Mutating a minibinder against a DUF3168 domain-containing protein

The target is a DUF3168 domain-containing protein: MATDHEESVRAALFGHLTALTTTPATEIAWPNISFDPATYPYLRVNVIPTRPGMMTEDGTRKPHRGILQVDVVTKRGGGYPSSLVDQLCQHFRQGVQIFGSDGRFVHITEPPYPTAPFDDETETIVPVQVRYTSSSTVSSS

The starting binder is: NFKKIFKKIFKLLRKIKKSKNKRGALKEIRELRAILSEELVKAIDNGNAEEVRIIQKLLQMLRKMRKEVKKELQ

All structures and binding effects here are computed predictions, untested by experiment.

Problem: Is the G47L mutant a predicted upgrade or downgrade?

Solution: A predicted downgrade. The binder's loop residue Gly47 only grazes target Asn32 and Ile33. Leucine packs against Asn32, but binder residues 44 and 45 lose their backbone hydrogen bonds to it. The added bulk may disturb the fit at the end of helix 2.

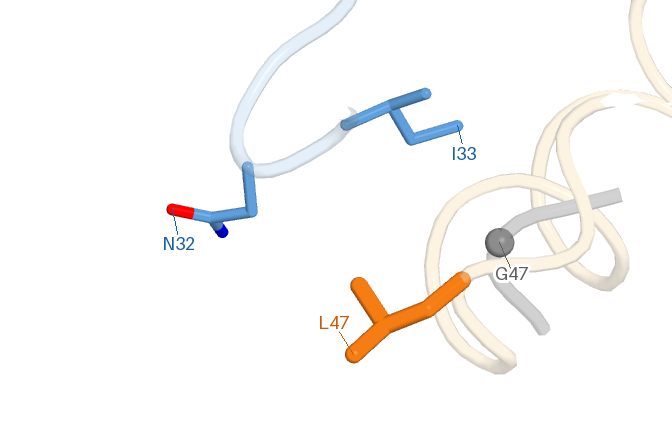
G47L beside target Asn32 and Ile33, with the old side chain gray, the new one orange and target residues blue. Each close-up shows one of several predicted models, with close polar atoms joined by dashes; a bond that most other predictions lack is treated as absent in the text.

Problem: Would I regret ordering D45H?

Solution: Not really; predicted binding is about the same. In helix 2, Asp45 forms a salt bridge with target Arg10 but sits near the like charge of Glu7. Histidine gives up both and keeps the backbone bond to Asn32, so the lost attraction and repulsion may cancel.

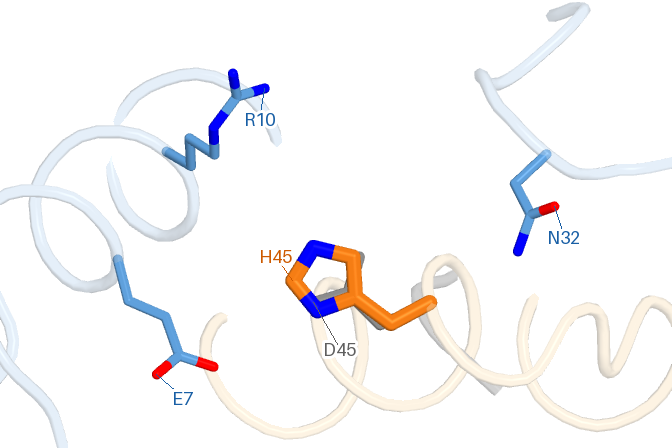
D45H with target Glu7, Arg10 and Asn32.

Problem: Should I expect L59H to boost binding?

Solution: No, expect little change. Leu59, in helix 3, rests on target Thr18. Histidine also reaches Gly15, and binder Arg63 gains a hydrogen bond to the target's Ala19 backbone. Placing a more polar group there may offset these gains.

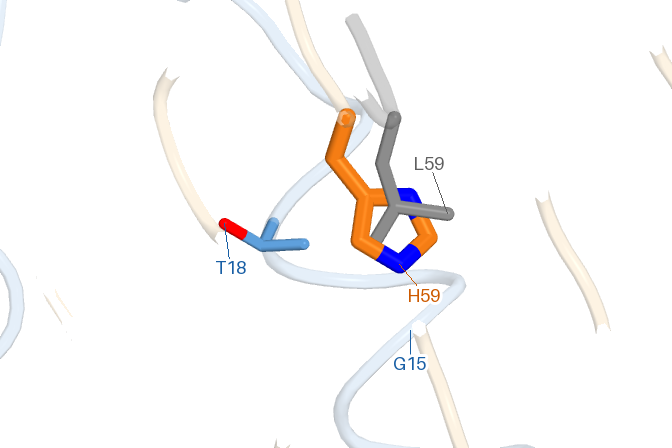
L59H with target Gly15 and Thr18.

Problem: What does I44A do to predicted complex formation?

Solution: Complex formation is predicted to be strongly disfavoured. Ile44, in helix 2, packs against target Phe14 and Trp30. With alanine, the binder cannot be placed reliably on the target, probably because a methyl group leaves this aromatic surface poorly covered.

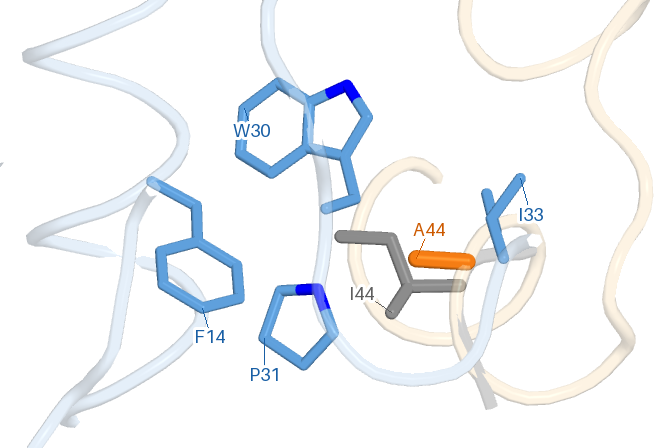
I44A with target Phe14, Trp30, Pro31 and Ile33.

Problem: I'm thinking about L59I. Is it worth it?

Solution: Probably, yes; a large gain in binding is predicted. Isoleucine keeps leucine's contact with target Thr18 and adds Ala19. Binder Arg33 now hydrogen-bonds to the target's Gly15 backbone, and Arg63 to Thr21 and the Ala19 backbone. Branching nearer the main chain may seat helix 3 more snugly. This mutant becomes the parent sequence.

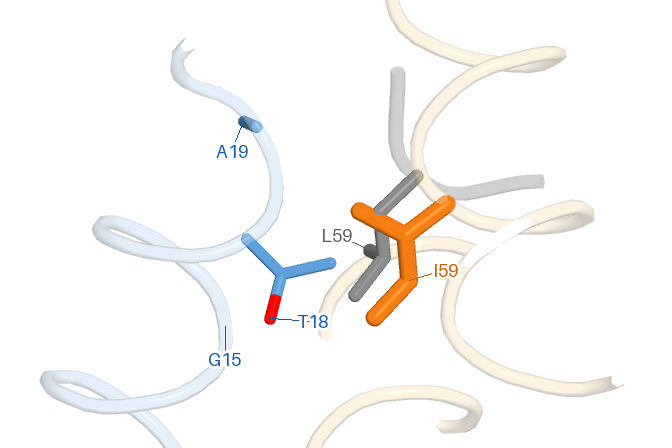
L59I with target Gly15, Thr18 and Ala19.

Problem: If the parent sequence acquires E38D, D45N, E50K and R63K, which way would binding move?

Solution: Upward, the prediction says. Asp38, in helix 2, keeps the hydrogen bond to target Ser101, and Lys63, in helix 3, keeps those to Ala19 and Thr21. Asn45 drops the Arg10 salt bridge but retains the backbone bond to Asn32, while position 50 has no lasting contact either way. These contacts do not explain the gain, and no single mutation can be credited. All four enter the parent sequence.

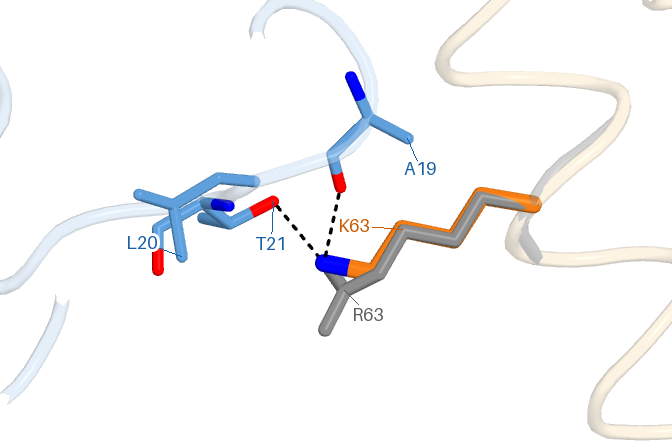
R63K with target Ala19, Leu20 and Thr21.

Problem: Is combining R33K, A34R, L40M and I59L an upgrade or a downgrade?

Solution: A large predicted downgrade. In helix 2, Lys33 loses arginine's hydrogen bonds to target Gly15 and His16, and Arg34 gains one to the Phe99 backbone, though binder Arg30 leaves Phe99. Met40 covers Phe14 and Trp30 as leucine does. Leu59 gives up Ala19; since this reverses a large gain, it is a likely contributor.

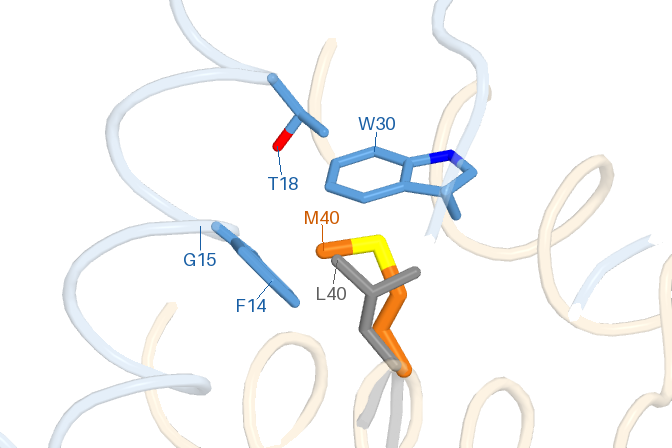
L40M with target Phe14, Gly15, Thr18 and Trp30.

Problem: Would I regret ordering A43E with I59Y?

Solution: Probably; predicted binding gets much worse. Position 43, in helix 2, just brushes target Ile33 as either residue. Tyr59 keeps Thr18 and Ala19 and adds Gly15, so lost contacts are not the explanation. The ring may be too bulky against the target helix, or the new charge may be unwelcome.

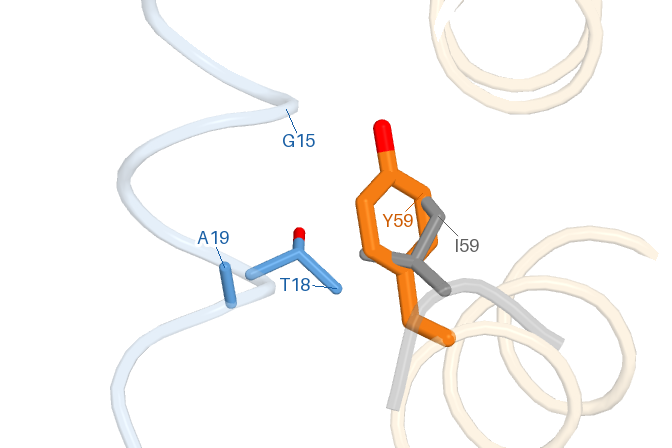
I59Y with target Gly15, Thr18 and Ala19.

Problem: Should I expect N46E to boost binding?

Solution: No, expect essentially no change. At the end of helix 2, asparagine and glutamate both only skim target Asn32, so the added charge seems to have little to act on.

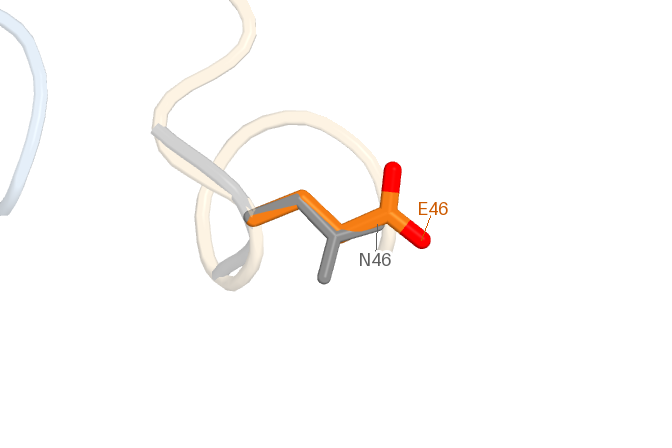
N46E, with no target residue near enough to draw.

Problem: What does V41L do to predicted complex formation?

Solution: It is predicted to leave it about unaffected. Val41, in helix 2, packs against target Arg10 and Ala11. The longer leucine also reaches Glu7 and Phe14, and binder Ile44 picks up Pro31. There seems to be room, but the extra contact brings no clear benefit, and the parent sequence keeps valine.

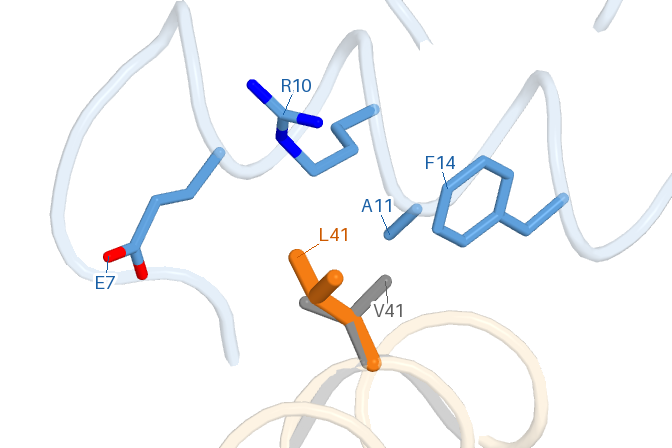
V41L with target Glu7, Arg10, Ala11 and Phe14.

Problem: Is V41L together with F6I worth trying?

Solution: Probably, yes; a gain in binding is predicted. Leu41 makes the same contacts as it does alone, and position 6, in helix 1, has no persistent target contact before or after. Since V41L alone is neutral, F6I appears to matter, by itself or in combination, perhaps through the binder's internal packing. Both join the parent sequence.

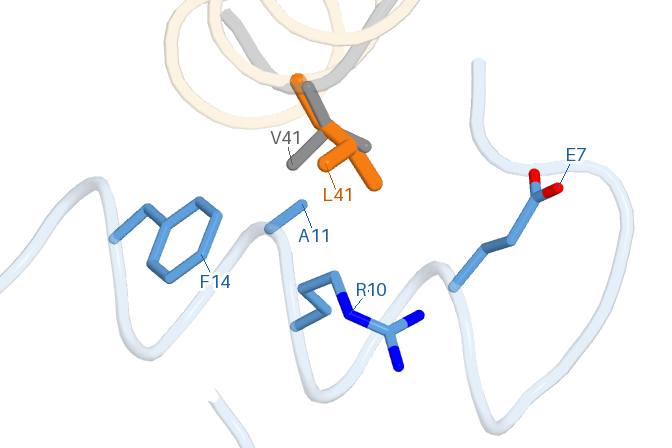
V41L in the double mutant, with target Glu7, Arg10, Ala11 and Phe14.

Problem: If the parent sequence acquires K8Q, which way would binding move?

Solution: Probably nowhere; the prediction stays flat. Neither lysine nor glutamine at this helix 1 position engages the target steadily, which plausibly makes the charge dispensable.

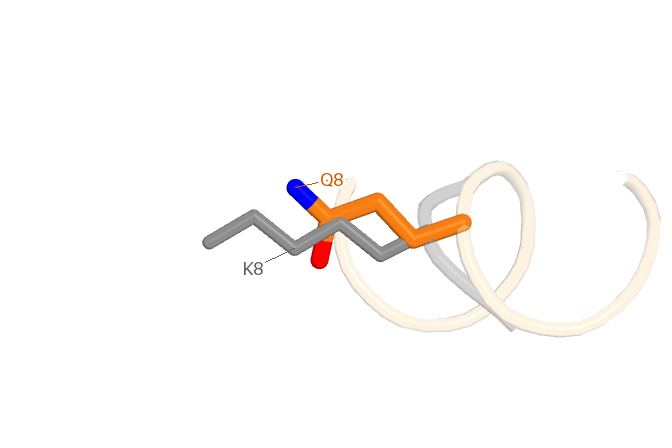
K8Q, with no target residue close enough to show.

Problem: Is the mutant with S37A, A43L, Q60D and K63N an upgrade or a downgrade?

Solution: A steep predicted downgrade. Ala37 loosens serine's contact with target Ala11, and Leu43 still only grazes Ile33. In helix 3, Asp60 loses glutamine's hydrogen bonds to Thr18 and Thr21, while Asn63 trades lysine's bonds to Ala19 and Thr21 for one to the Thr18 backbone. Binder residues 34, 40 and 56 also shed packing. The shorter polar side chains may lack the reach, though the mutations cannot be separated.

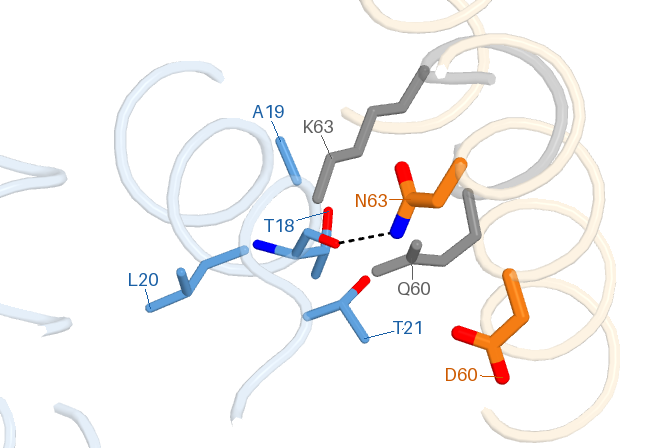
K63N and Q60D with target Thr18, Ala19, Leu20 and Thr21.

Problem: Would I regret ordering I44Y?

Solution: Probably; predicted binding falls sharply. Tyrosine keeps isoleucine's packing on target Phe14, Trp30 and Pro31 and adds Ile33, but loses the backbone bond to Asn32. Binder Gln56 also loses its hydrogen bond to Trp30, although Arg33 gains one to Gly15. Together with I44A, this suggests a site fitted to a medium-sized hydrophobic residue.

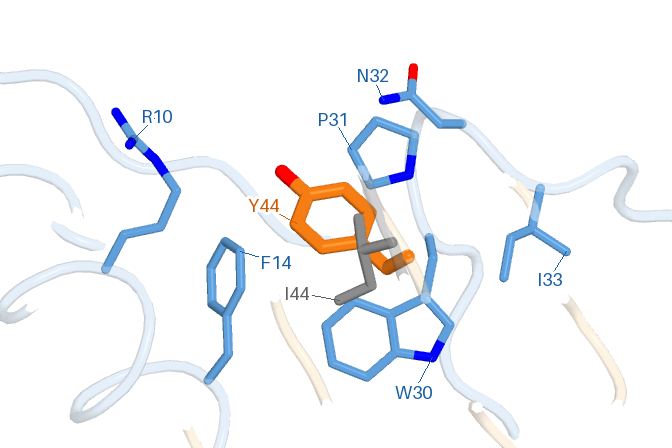
I44Y with target Arg10, Phe14, Trp30, Pro31, Asn32 and Ile33.

Problem: Should I expect E31M, L41Q, I44W and N45H together to boost binding?

Solution: No, expect a large decline. Met31, in helix 2, gains packing on target Phe99, but Gln41 loses Phe14. Trp44 reaches Arg10 and Ile33 and hydrogen-bonds to the Pro31 backbone, yet leaves Trp30. Positions 44 and 45 both lose their backbone bonds to Asn32. Excess bulk at 44 would fit the tyrosine result, but the other mutations may share the blame.

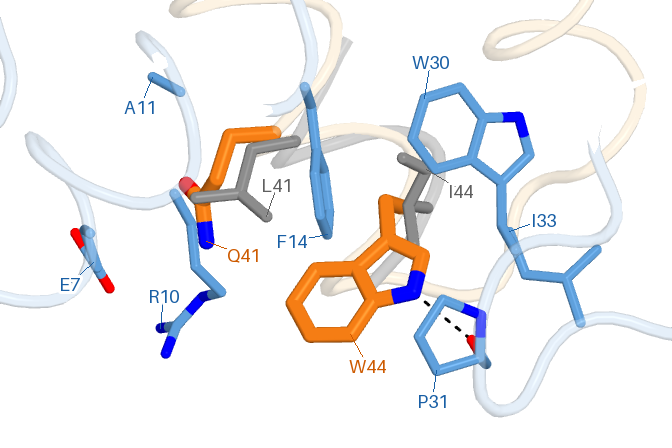
I44W and L41Q with target Glu7, Arg10, Ala11, Phe14, Trp30, Pro31 and Ile33.

Problem: What do A34L, L41E, I59L and Q60E do to predicted complex formation?

Solution: It is predicted to be strongly disfavoured. No dependable binding arrangement emerges, so the new contacts are unknown. In the parent sequence, Ala34 lies against target Phe99, Gly100 and Ser101, where leucine might crowd. Glu41 would put a charge near Glu7 and Phe14, Leu59 undoes an earlier gain, and Glu60 lacks glutamine's hydrogen-bond donor for the Thr18 backbone. Any of these could contribute.

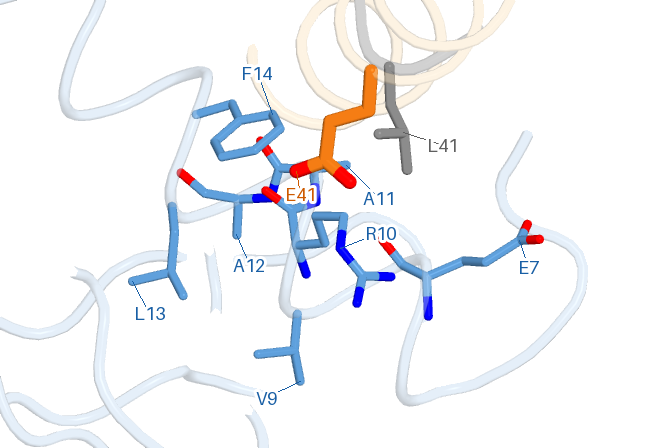
L41E laid onto the parent sequence's pose, with target residues including Glu7, Arg10, Ala11 and Phe14.

Problem: I'm considering V52I. Is it worth it?

Solution: Probably not; binding is predicted to fall. Val52, in helix 3, touches target Trp30 and Ile33, whereas isoleucine keeps only Trp30. Binder Ile44 shifts from Pro31 to Ile33, and the backbone bonds from 44 and 45 to Asn32 vanish, as with G47L. The extra carbon may nudge the binder off this target loop.

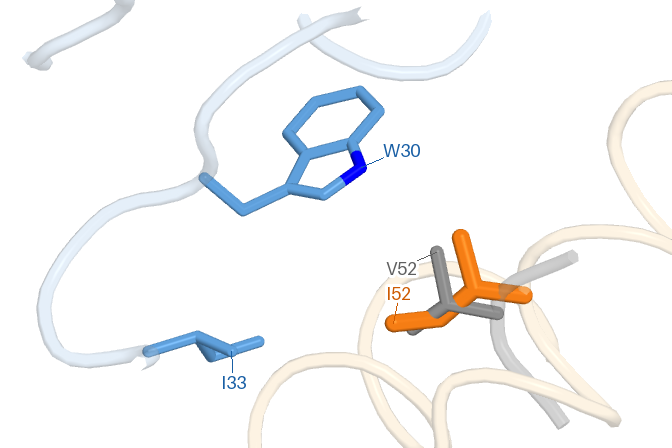
V52I with target Trp30 and Ile33.

Problem: If the parent sequence acquires A49S, which way would binding move?

Solution: Most likely nowhere, by the prediction. Near the start of helix 3, alanine and serine both make only glancing contact with target Ile33, so the hydroxyl probably changes little.

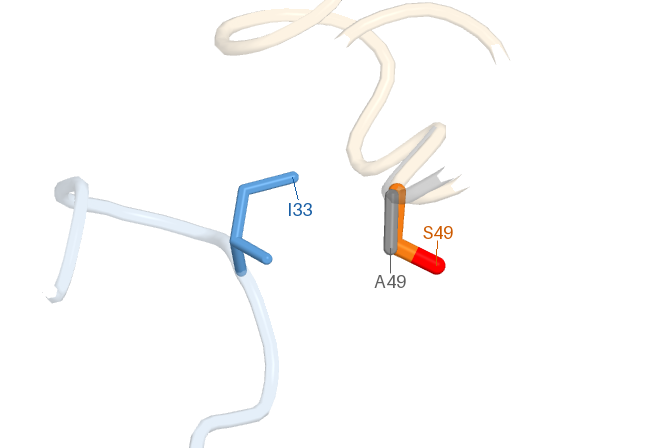
A49S with target Ile33.

The best design carries F6I, E38D, V41L, D45N, E50K, L59I and R63K. It is predicted to bind far better than the starting binder, with a confidently modelled interface.

Its sequence is: NFKKIIKKIFKLLRKIKKSKNKRGALKEIRELRAILSDELLKAINNGNAKEVRIIQKLIQMLKKMRKEVKKELQ

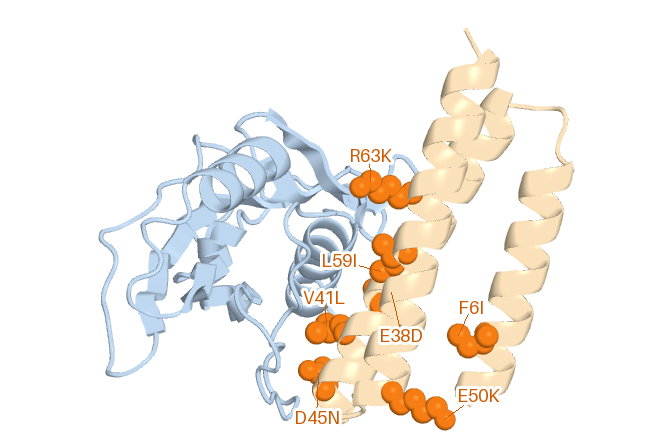
The final complex, with the target pale blue, the binder pale orange and side chains that differ from the start as orange spheres.

The predictions favour a closely fitted hydrophobic patch over target Phe14 and Trp30, supplied by binder Leu40, Ile44 and Val52, with leucine or valine at 41. Size matters most clearly at 44, where alanine and tyrosine both fare badly. Against target Thr18 and Ala19, isoleucine at 59 gives the clearest single predicted gain.

Around this patch, the models favour keeping the backbone bonds from binder positions 44 and 45 to target Asn32, and the hydrogen bond from Gln56 to Trp30. The salt bridge to Arg10 appears dispensable. On weaker evidence from combined mutations, they also favour long hydrogen-bond donors at 60 and 63 for the target's Thr18 to Thr21 stretch, and a small residue at 34, with Asp38 nearby bonding to Ser101. They argue against added bulk at 44, 47 and 52, where the mutants lose their hold on Asn32 even while making new contacts.